# Mutating a nanobody against IscA

The target is the Fe-S cluster assembly iron-binding protein IscA from Romboutsia lituseburensis.

Target sequence: MEILITQPAKAELDKLLKNSEHKYIRIVTKRESIFEKGRLDFTFDKKEDDDLLFKAEGYEIVINVKLAAQLQNLTISYGGLLSRDKFTVETDFGLFKY

Starting nanobody, numbered sequentially: QVQLQESGGGLVAAGGSLRLSCAASGNIFSRLIFGWYRQAPGKERELVASITSYGSPYYADSVKGRFTISRDNAKNTVYLAMASLKPEDTAVYYCAAVVFNYKNEVELPESVYDYWGQGTQVTVSS

The predicted pose of the binder on its target:
Amino acid sequence: MEILITQPAKAELDKLLKNSEHKYIRIVTKRESIFEKGRLDFTFDKKEDDDLLFKAEGYEIVINVKLAAQLQNLTISYGGLLSRDKFTVETDFGLFKY
Amino acid sequence: QVQLQESGGGLVAAGGSLRLSCAASGNIFSRLIFGWYRQAPGKERELVASITSYGSPYYADSVKGRFTISRDNAKNTVYLAMASLKPEDTAVYYCAAVVFNYKNEVELPESVYDYWGQGTQVTVSS
């Protein structure tokens, strides 16, 4: 597994982190039912004891060990046609399984 | 099915140096992530350093700049070079390992390590 962050995402993360009370970027899932594909997102949070702590591209990223076991390569990006002014967190072409 | 054996501990004066070794049995050495943990009397066990199968190290803040983790695939051995030792470095040092494949510098939780050595004592006199 490797974590990549695009340049537009870095620029926006720097702005958000400047004002955040937490320095860690936490990867989370957002899913309302078992019949929907899970999607990835992030929040700013503290580190917990069962987190993996990655140092990637100048950022500190925390991922719960159980979630990390389901991930392939991870990309944090910002912008694009359908994601204008939004972050996108994706694992490889294949989505994670549950 | 992986056995870990630490060596190189001992008594050393403050400001001195030691090199710990962790020899791993089996043919899966290149697939292992290794961690060095330490436990001082009356304290919880803590991570000191770890190294991925790709050779990317991670260090606890308390040892950054003083300790160096490395691996030698030919000898199936992981090393912890400790310099500028302080009395607060006194502890039993444990080698731990697990099969994971991460490229980035990563700190793993203690609970994910499957294999542990017996430990080696490091005592730093003032």

All structures and binding outcomes here are computed predictions rather than measurements.

## Candidate 1: Y58F and F100L

In the binder, Tyr58 of CDR2 grazes target Leu53 and Lys55, while Phe100 of CDR3 has no lasting target contact. Together, Y58F and F100L are expected to help, and this becomes the working design. Phe58 brushes only Lys55, and Leu100 finds no steady partner, so the contacts do not explain the gain.

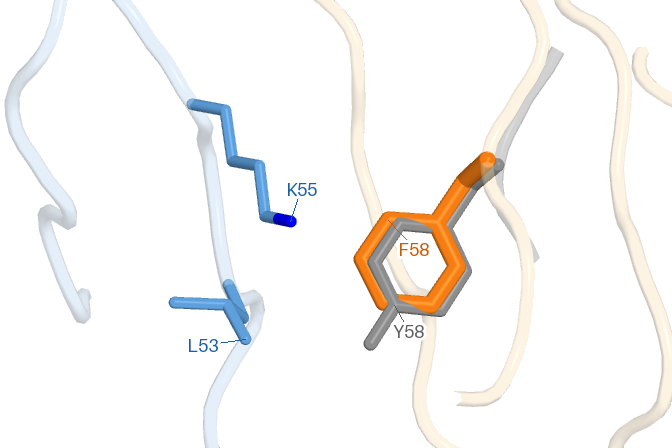
Y58F beside target Leu53 and Lys55, with the old side chain gray, the new one orange and target residues blue. Each close-up shows one of several predicted models, with close polar atoms joined by dashes; the description keeps to bonds found in a majority of the models.

## Candidate 2: Y102F and E107Q

In CDR3, Tyr102 rests against target Met1, Leu52 and Phe54, and Glu107 forms a backbone hydrogen bond with target Leu53. The candidate is a poorer predicted binder and is dropped. Phe102 and Gln107 keep those contacts, leaving the loss unexplained, though the missing hydroxyl or negative charge may matter.

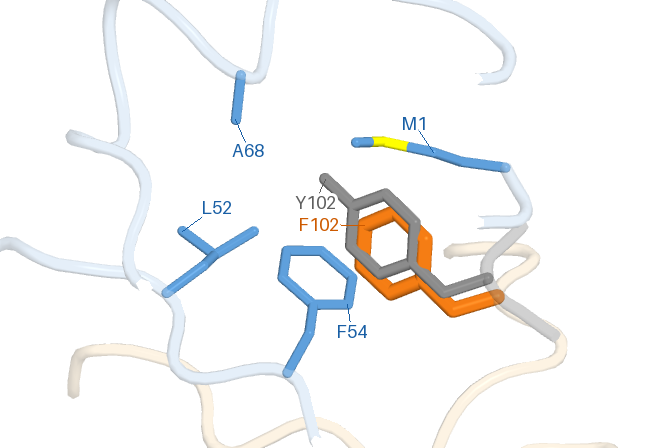
Y102F with target Met1, Leu52, Phe54 and Ala68.

## Candidate 3: F58Y and E105Y

Binder Phe58 lightly touches target Lys55, which CDR3's Glu105 holds through packing, a backbone hydrogen bond and a salt bridge. These mutations are expected to hurt greatly, and the working design stands. The nanobody can no longer be placed reliably. Since the starting design accommodates Tyr58, losing the salt bridge is the likelier cause.

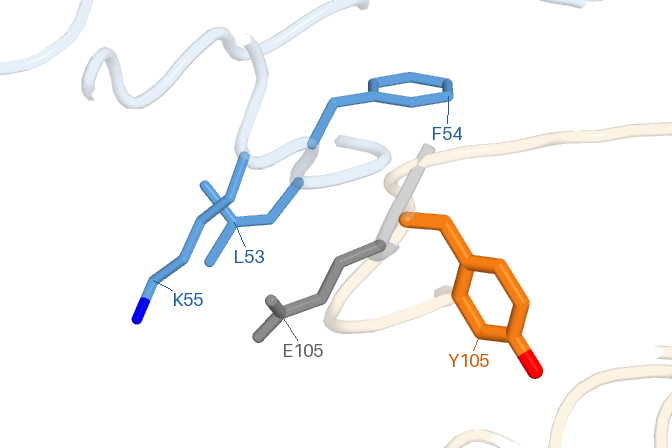
E105Y near target Leu53, Phe54 and Lys55.

## Candidate 4: Y102R and K103L

Binder Tyr102 covers target Met1, Leu52 and Phe54; its neighbour Lys103 pairs backbones with Met1 and lies against target Glu2. Predicted binding is far poorer, and neither mutation is kept. No dependable complex emerges. Arginine plausibly suits the hydrophobic patch badly, while leucine removes a positive charge beside an acidic residue.

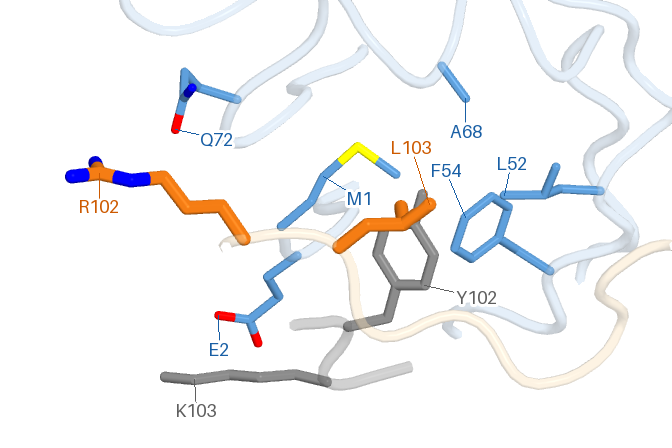
Y102R and K103L laid onto the earlier design's pose, near target Met1, Glu2, Leu52 and Phe54.

## Candidate 5: Y102E and V112F

Binder Tyr102 sits on that hydrophobic patch, and Val112, later in CDR3, touches target Val65. This is a much poorer predicted binder and is set aside. Its placement is uncertain. Burying a carboxylate among nonpolar side chains is probably costly, and phenylalanine may be too bulky beside Val65.

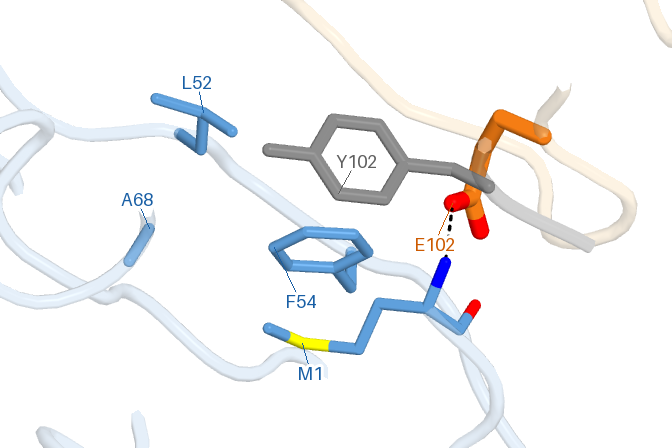
Y102E with target Met1, Leu52, Phe54 and Ala68.

## Candidate 6: K103H and E107F

Binder Lys103 and Glu107 make backbone hydrogen bonds to target Met1 and Leu53 respectively, and Lys103 also meets target Glu2. The pair is expected to hurt and is not adopted. Both bonds survive and Phe107 reaches target Lys47, but His103 loses Glu2. The new packing may not repay the loss of that contact and of two charged side chains.

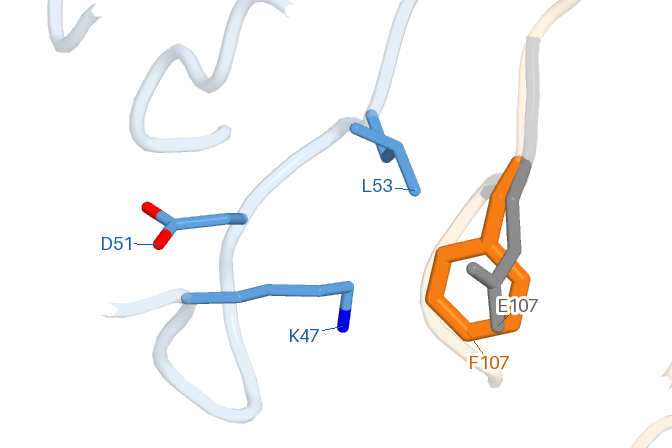
E107F near target Lys47, Asp51 and Leu53.

## Candidate 7: Y102L and L108K

CDR3 residues Tyr102 and Leu108 both lean on target Leu52, with Tyr102 also reaching Met1 and Phe54. The candidate is a far poorer predicted binder, so the working design stays. With no trustworthy pose, the reasons are inferred: leucine may cover less of the patch than a ring, and lysine brings charge to a nonpolar contact.

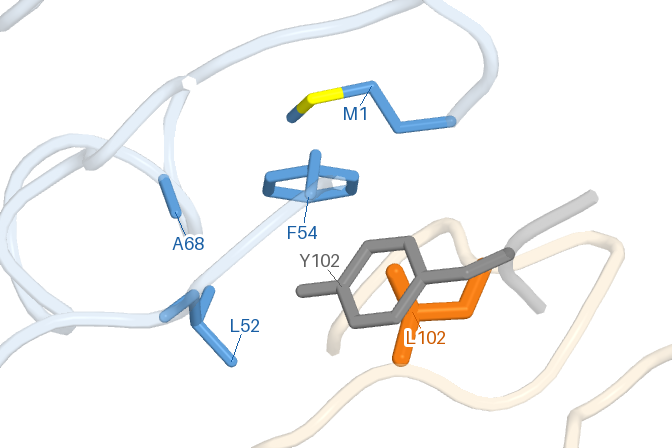
Y102L with target Met1, Leu52, Phe54 and Ala68.

## Candidate 8: N101D and V112L

In CDR3, Asn101 shares a backbone hydrogen bond with target Met1, and Val112 touches target Val65. The result is a better predicted binder and becomes the working design, retaining Y58F and F100L.

Asp101 keeps the bond, Leu112 spans target Leu52 and Val65, and binder Phe58 now settles against target Lys55. Leucine's longer reach plausibly extends the hydrophobic contact, although its effect cannot be separated from that of N101D.

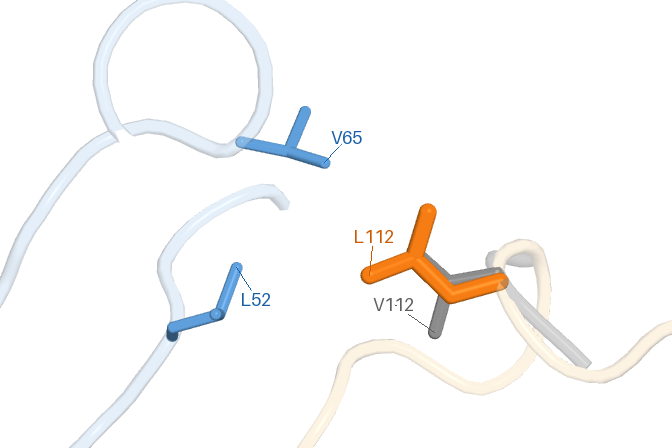
V112L beside target Leu52 and Val65.

## Candidate 9: K103T and E107G

In the working design, Lys103 bonds to the backbone of target Met1 and lies along target Glu2, now with a salt bridge. Binder Glu107 pairs backbones with target Leu53. The mutations are expected to hurt badly and are discarded. No clear binding mode remains. Threonine cannot make the salt bridge, and glycine may loosen the paired backbone.

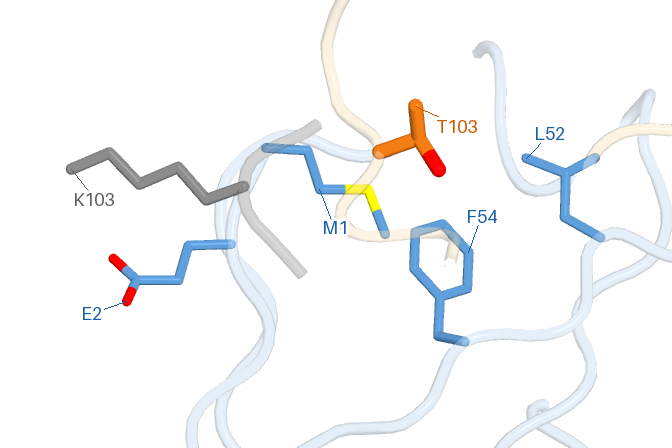
K103T laid onto the earlier design's pose, near target Met1, Glu2, Leu52 and Phe54.

## Candidate 10: K103Y and P109T

Binder Lys103 engages target Met1 and Glu2, while CDR3's Pro109 nestles against target Asp50, Asp51 and Leu52. Predicted binding is much poorer, and the working design is unchanged. The new contacts cannot be assigned reliably. Losing the charge pair with Glu2, proline's restraint on the loop, or both could be responsible.

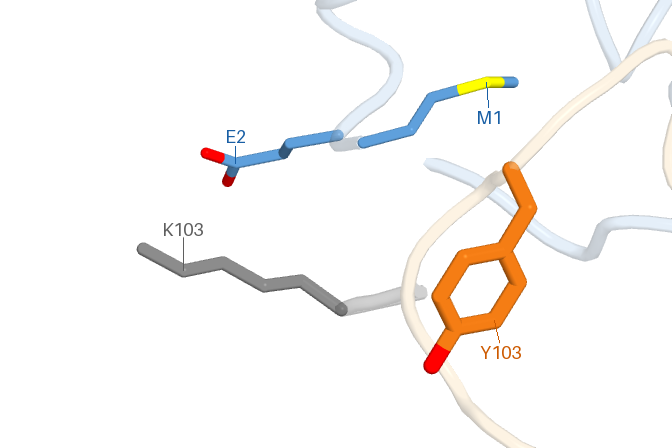
K103Y overlaid on the earlier design's pose, beside target Met1 and Glu2.

## Candidate 11: E105R and V106T

Binder Glu105 forms a salt bridge with target Lys55, and the adjacent Val106 contacts target Leu52 and Phe54. This far poorer predicted binder is not carried forward. Its position on the target is unresolved. Arginine probably repels Lys55, and threonine, though shaped like valine, puts a hydroxyl against nonpolar side chains.

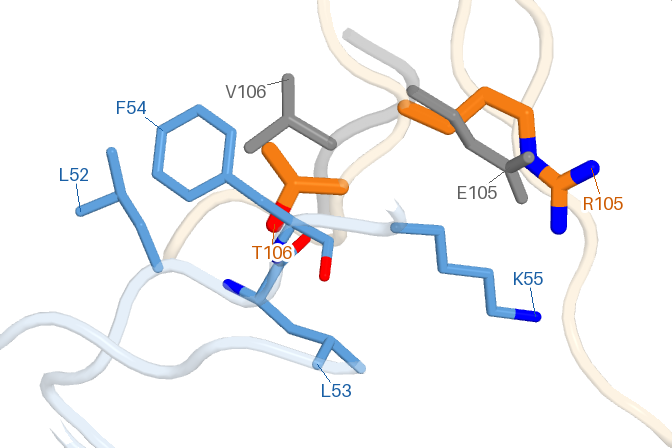
E105R and V106T laid onto the earlier design's pose, along target Leu52, Leu53, Phe54 and Lys55.

## Candidate 12: D101S and V106A

Binder Asp101 hydrogen-bonds to target Met1 through the backbone, and Val106 sits on target Leu52 and Phe54. The changes are expected to hurt severely and are dropped. No convincing complex is modelled. Serine could in principle keep a backbone bond, so alanine's reduced packing is a plausible cause, though the lost charge may contribute.

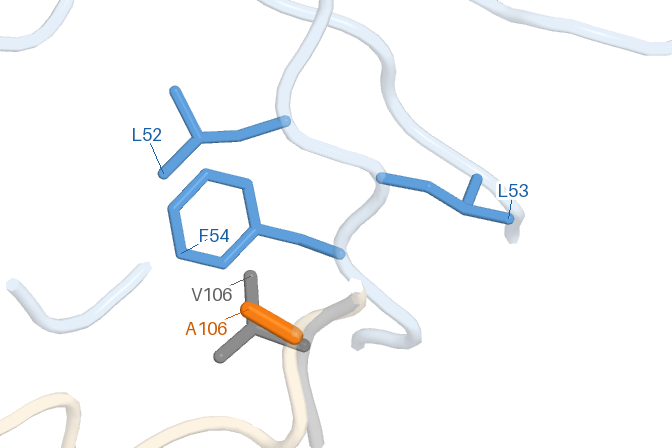
V106A with target Leu52, Leu53 and Phe54.

## Candidate 13: Y102D and E107F

Binder Tyr102 covers target Met1, Leu52 and Phe54, and Glu107 bonds to the backbone of target Leu53. The candidate is a much poorer predicted binder and is rejected. It lacks a reliable pose, whereas candidate 6 retains one with E107F. That points toward the short, charged Asp102, although the candidates also differ elsewhere.

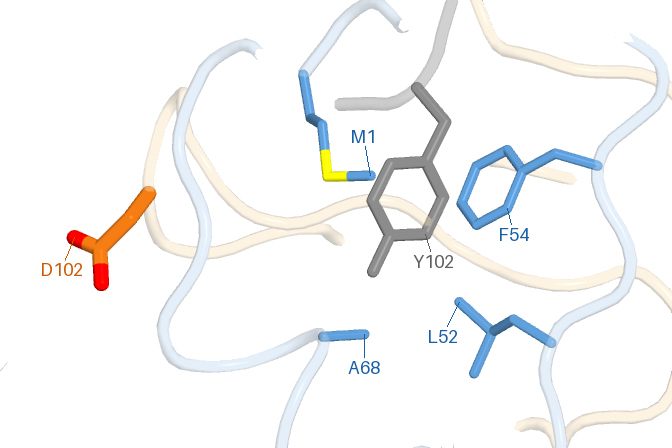
Y102D overlaid on the earlier design's pose, with target Met1, Leu52, Phe54 and Ala68.

## Candidate 14: D101R and P109K

Binder Asp101 pairs backbones with target Met1, and Pro109 fits against target Asp50, Asp51 and Leu52. These mutations are expected to hurt greatly, and neither is kept. The binding geometry is uncertain. Lysine might seem suited to the aspartates, but proline's shape may matter more, or Arg101 may disturb the contact with Met1.

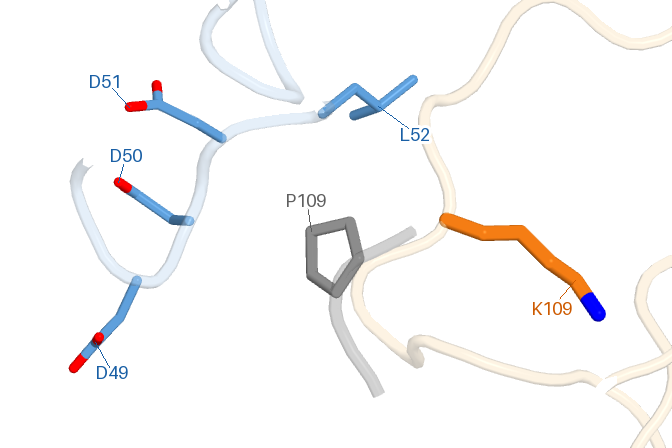
P109K laid onto the earlier design's pose, near target Asp49, Asp50, Asp51 and Leu52.

## Candidate 15: V106M and P109A

Binder Val106 touches target Leu52 and Phe54, and Pro109 meets the target from Asp50 to Leu52. Predicted binding is far poorer, so the working design holds. No dependable arrangement is found. Both replacements are nonpolar, suggesting that shape counts too: methionine is longer than valine, and alanine lacks proline's ring.

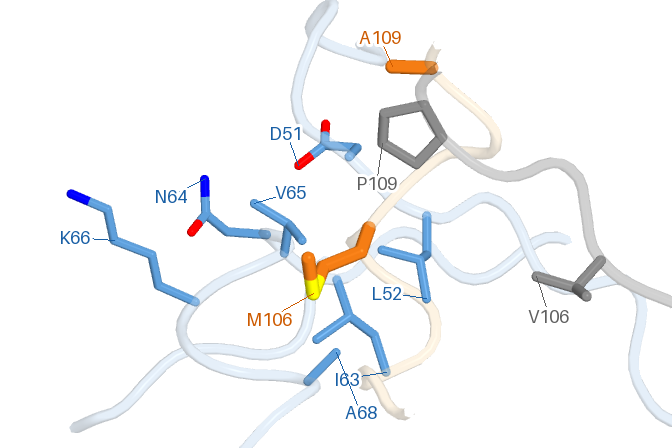
P109A and V106M overlaid on the earlier design's pose, with target residues including Asp51, Leu52 and Val65.

## Candidate 16: K103Q and E107P

Binder Lys103 holds target Met1 and Glu2, while Glu107 pairs with the backbone of target Leu53. The result is a far poorer predicted binder and is set aside. Its contacts are undetermined. Glutamine gives up the salt bridge, and proline, which has no backbone amide hydrogen, probably disrupts the pairing.

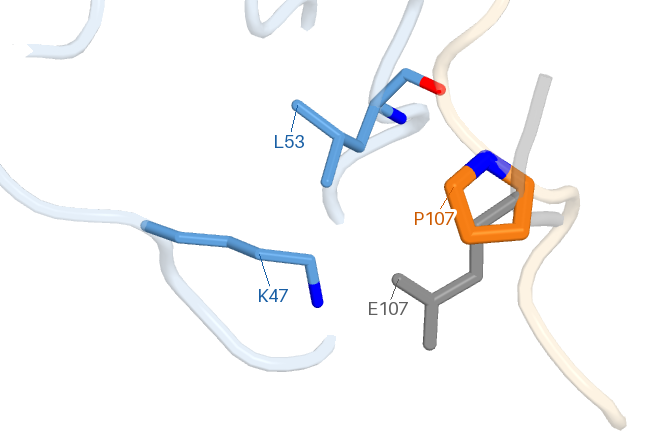
E107P laid onto the earlier design's pose, beside target Lys47 and Leu53.

## Candidate 17: Y102R and P109G

Binder Tyr102 lies on the target's hydrophobic patch, and Pro109 on target Asp50, Asp51 and Leu52. The pair is expected to hurt badly and is discarded. As with Y102R in candidate 4, the nanobody has no settled placement. Charge on the patch is again suspect, and glycine may add unhelpful flexibility.

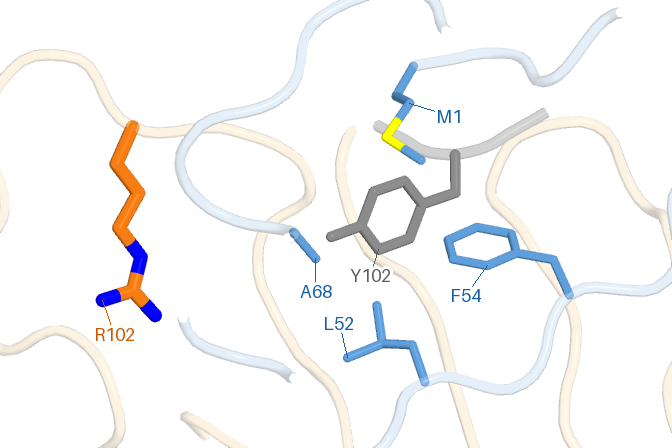
Y102R overlaid on the earlier design's pose, with target Met1, Leu52, Phe54 and Ala68.

## Candidate 18: Y102W and E107Q

Binder Tyr102 contacts target Met1, Leu52 and Phe54, and Glu107 makes its backbone bond to target Leu53. This is a much poorer predicted binder and is not adopted. No credible complex results. Candidate 2 keeps its pose with E107Q and Phe102, albeit in an earlier background, so tryptophan's bulk is the likelier problem.

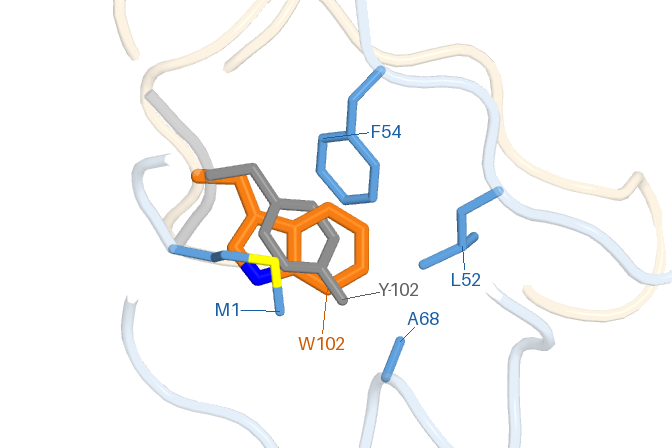
Y102W with target Met1, Leu52, Phe54 and Ala68.

## The design with Y58F, F100L, N101D and V112L

Candidate 8 is the best overall and a far better predicted binder than the starting nanobody. Its interface is modelled with moderate confidence.

Final sequence: QVQLQESGGGLVAAGGSLRLSCAASGNIFSRLIFGWYRQAPGKERELVASITSYGSPFYADSVKGRFTISRDNAKNTVYLAMASLKPEDTAVYYCAAVVLDYKNEVELPESLYDYWGQGTQVTVSS

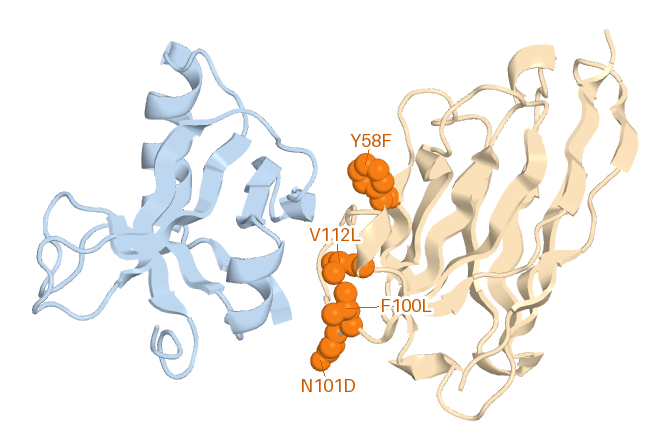
The final complex, with the target pale blue, the binder pale orange and the side chains changed by Y58F, F100L, N101D and V112L as orange spheres.

## What this target wants from a binder

The predictions favor a CDR3 that pairs with the target's strands. Binder positions 101 and 103 bond backbone to backbone with target Met1, 105 with Lys55, and 107 with Leu53, while binder Asn104 bonds to the backbone of target Ile3.

Around target Leu52, they favor closely fitting binder side chains: tyrosine at 102, valine at 106, leucine at 108 and 112, and proline at 109. Binder Lys103 and Glu105 supply charges complementary to target Glu2 and Lys55. The favored design also keeps Glu107 and carries Phe58, Leu100 and Asp101.

Because mutations come in pairs, each single-position preference is an inference. The predictions disfavor designs that put charge or a different size at 102, change the shape or polarity of 106, add charge at 108, remove either salt bridge, place glycine or proline at 107, or replace Pro109.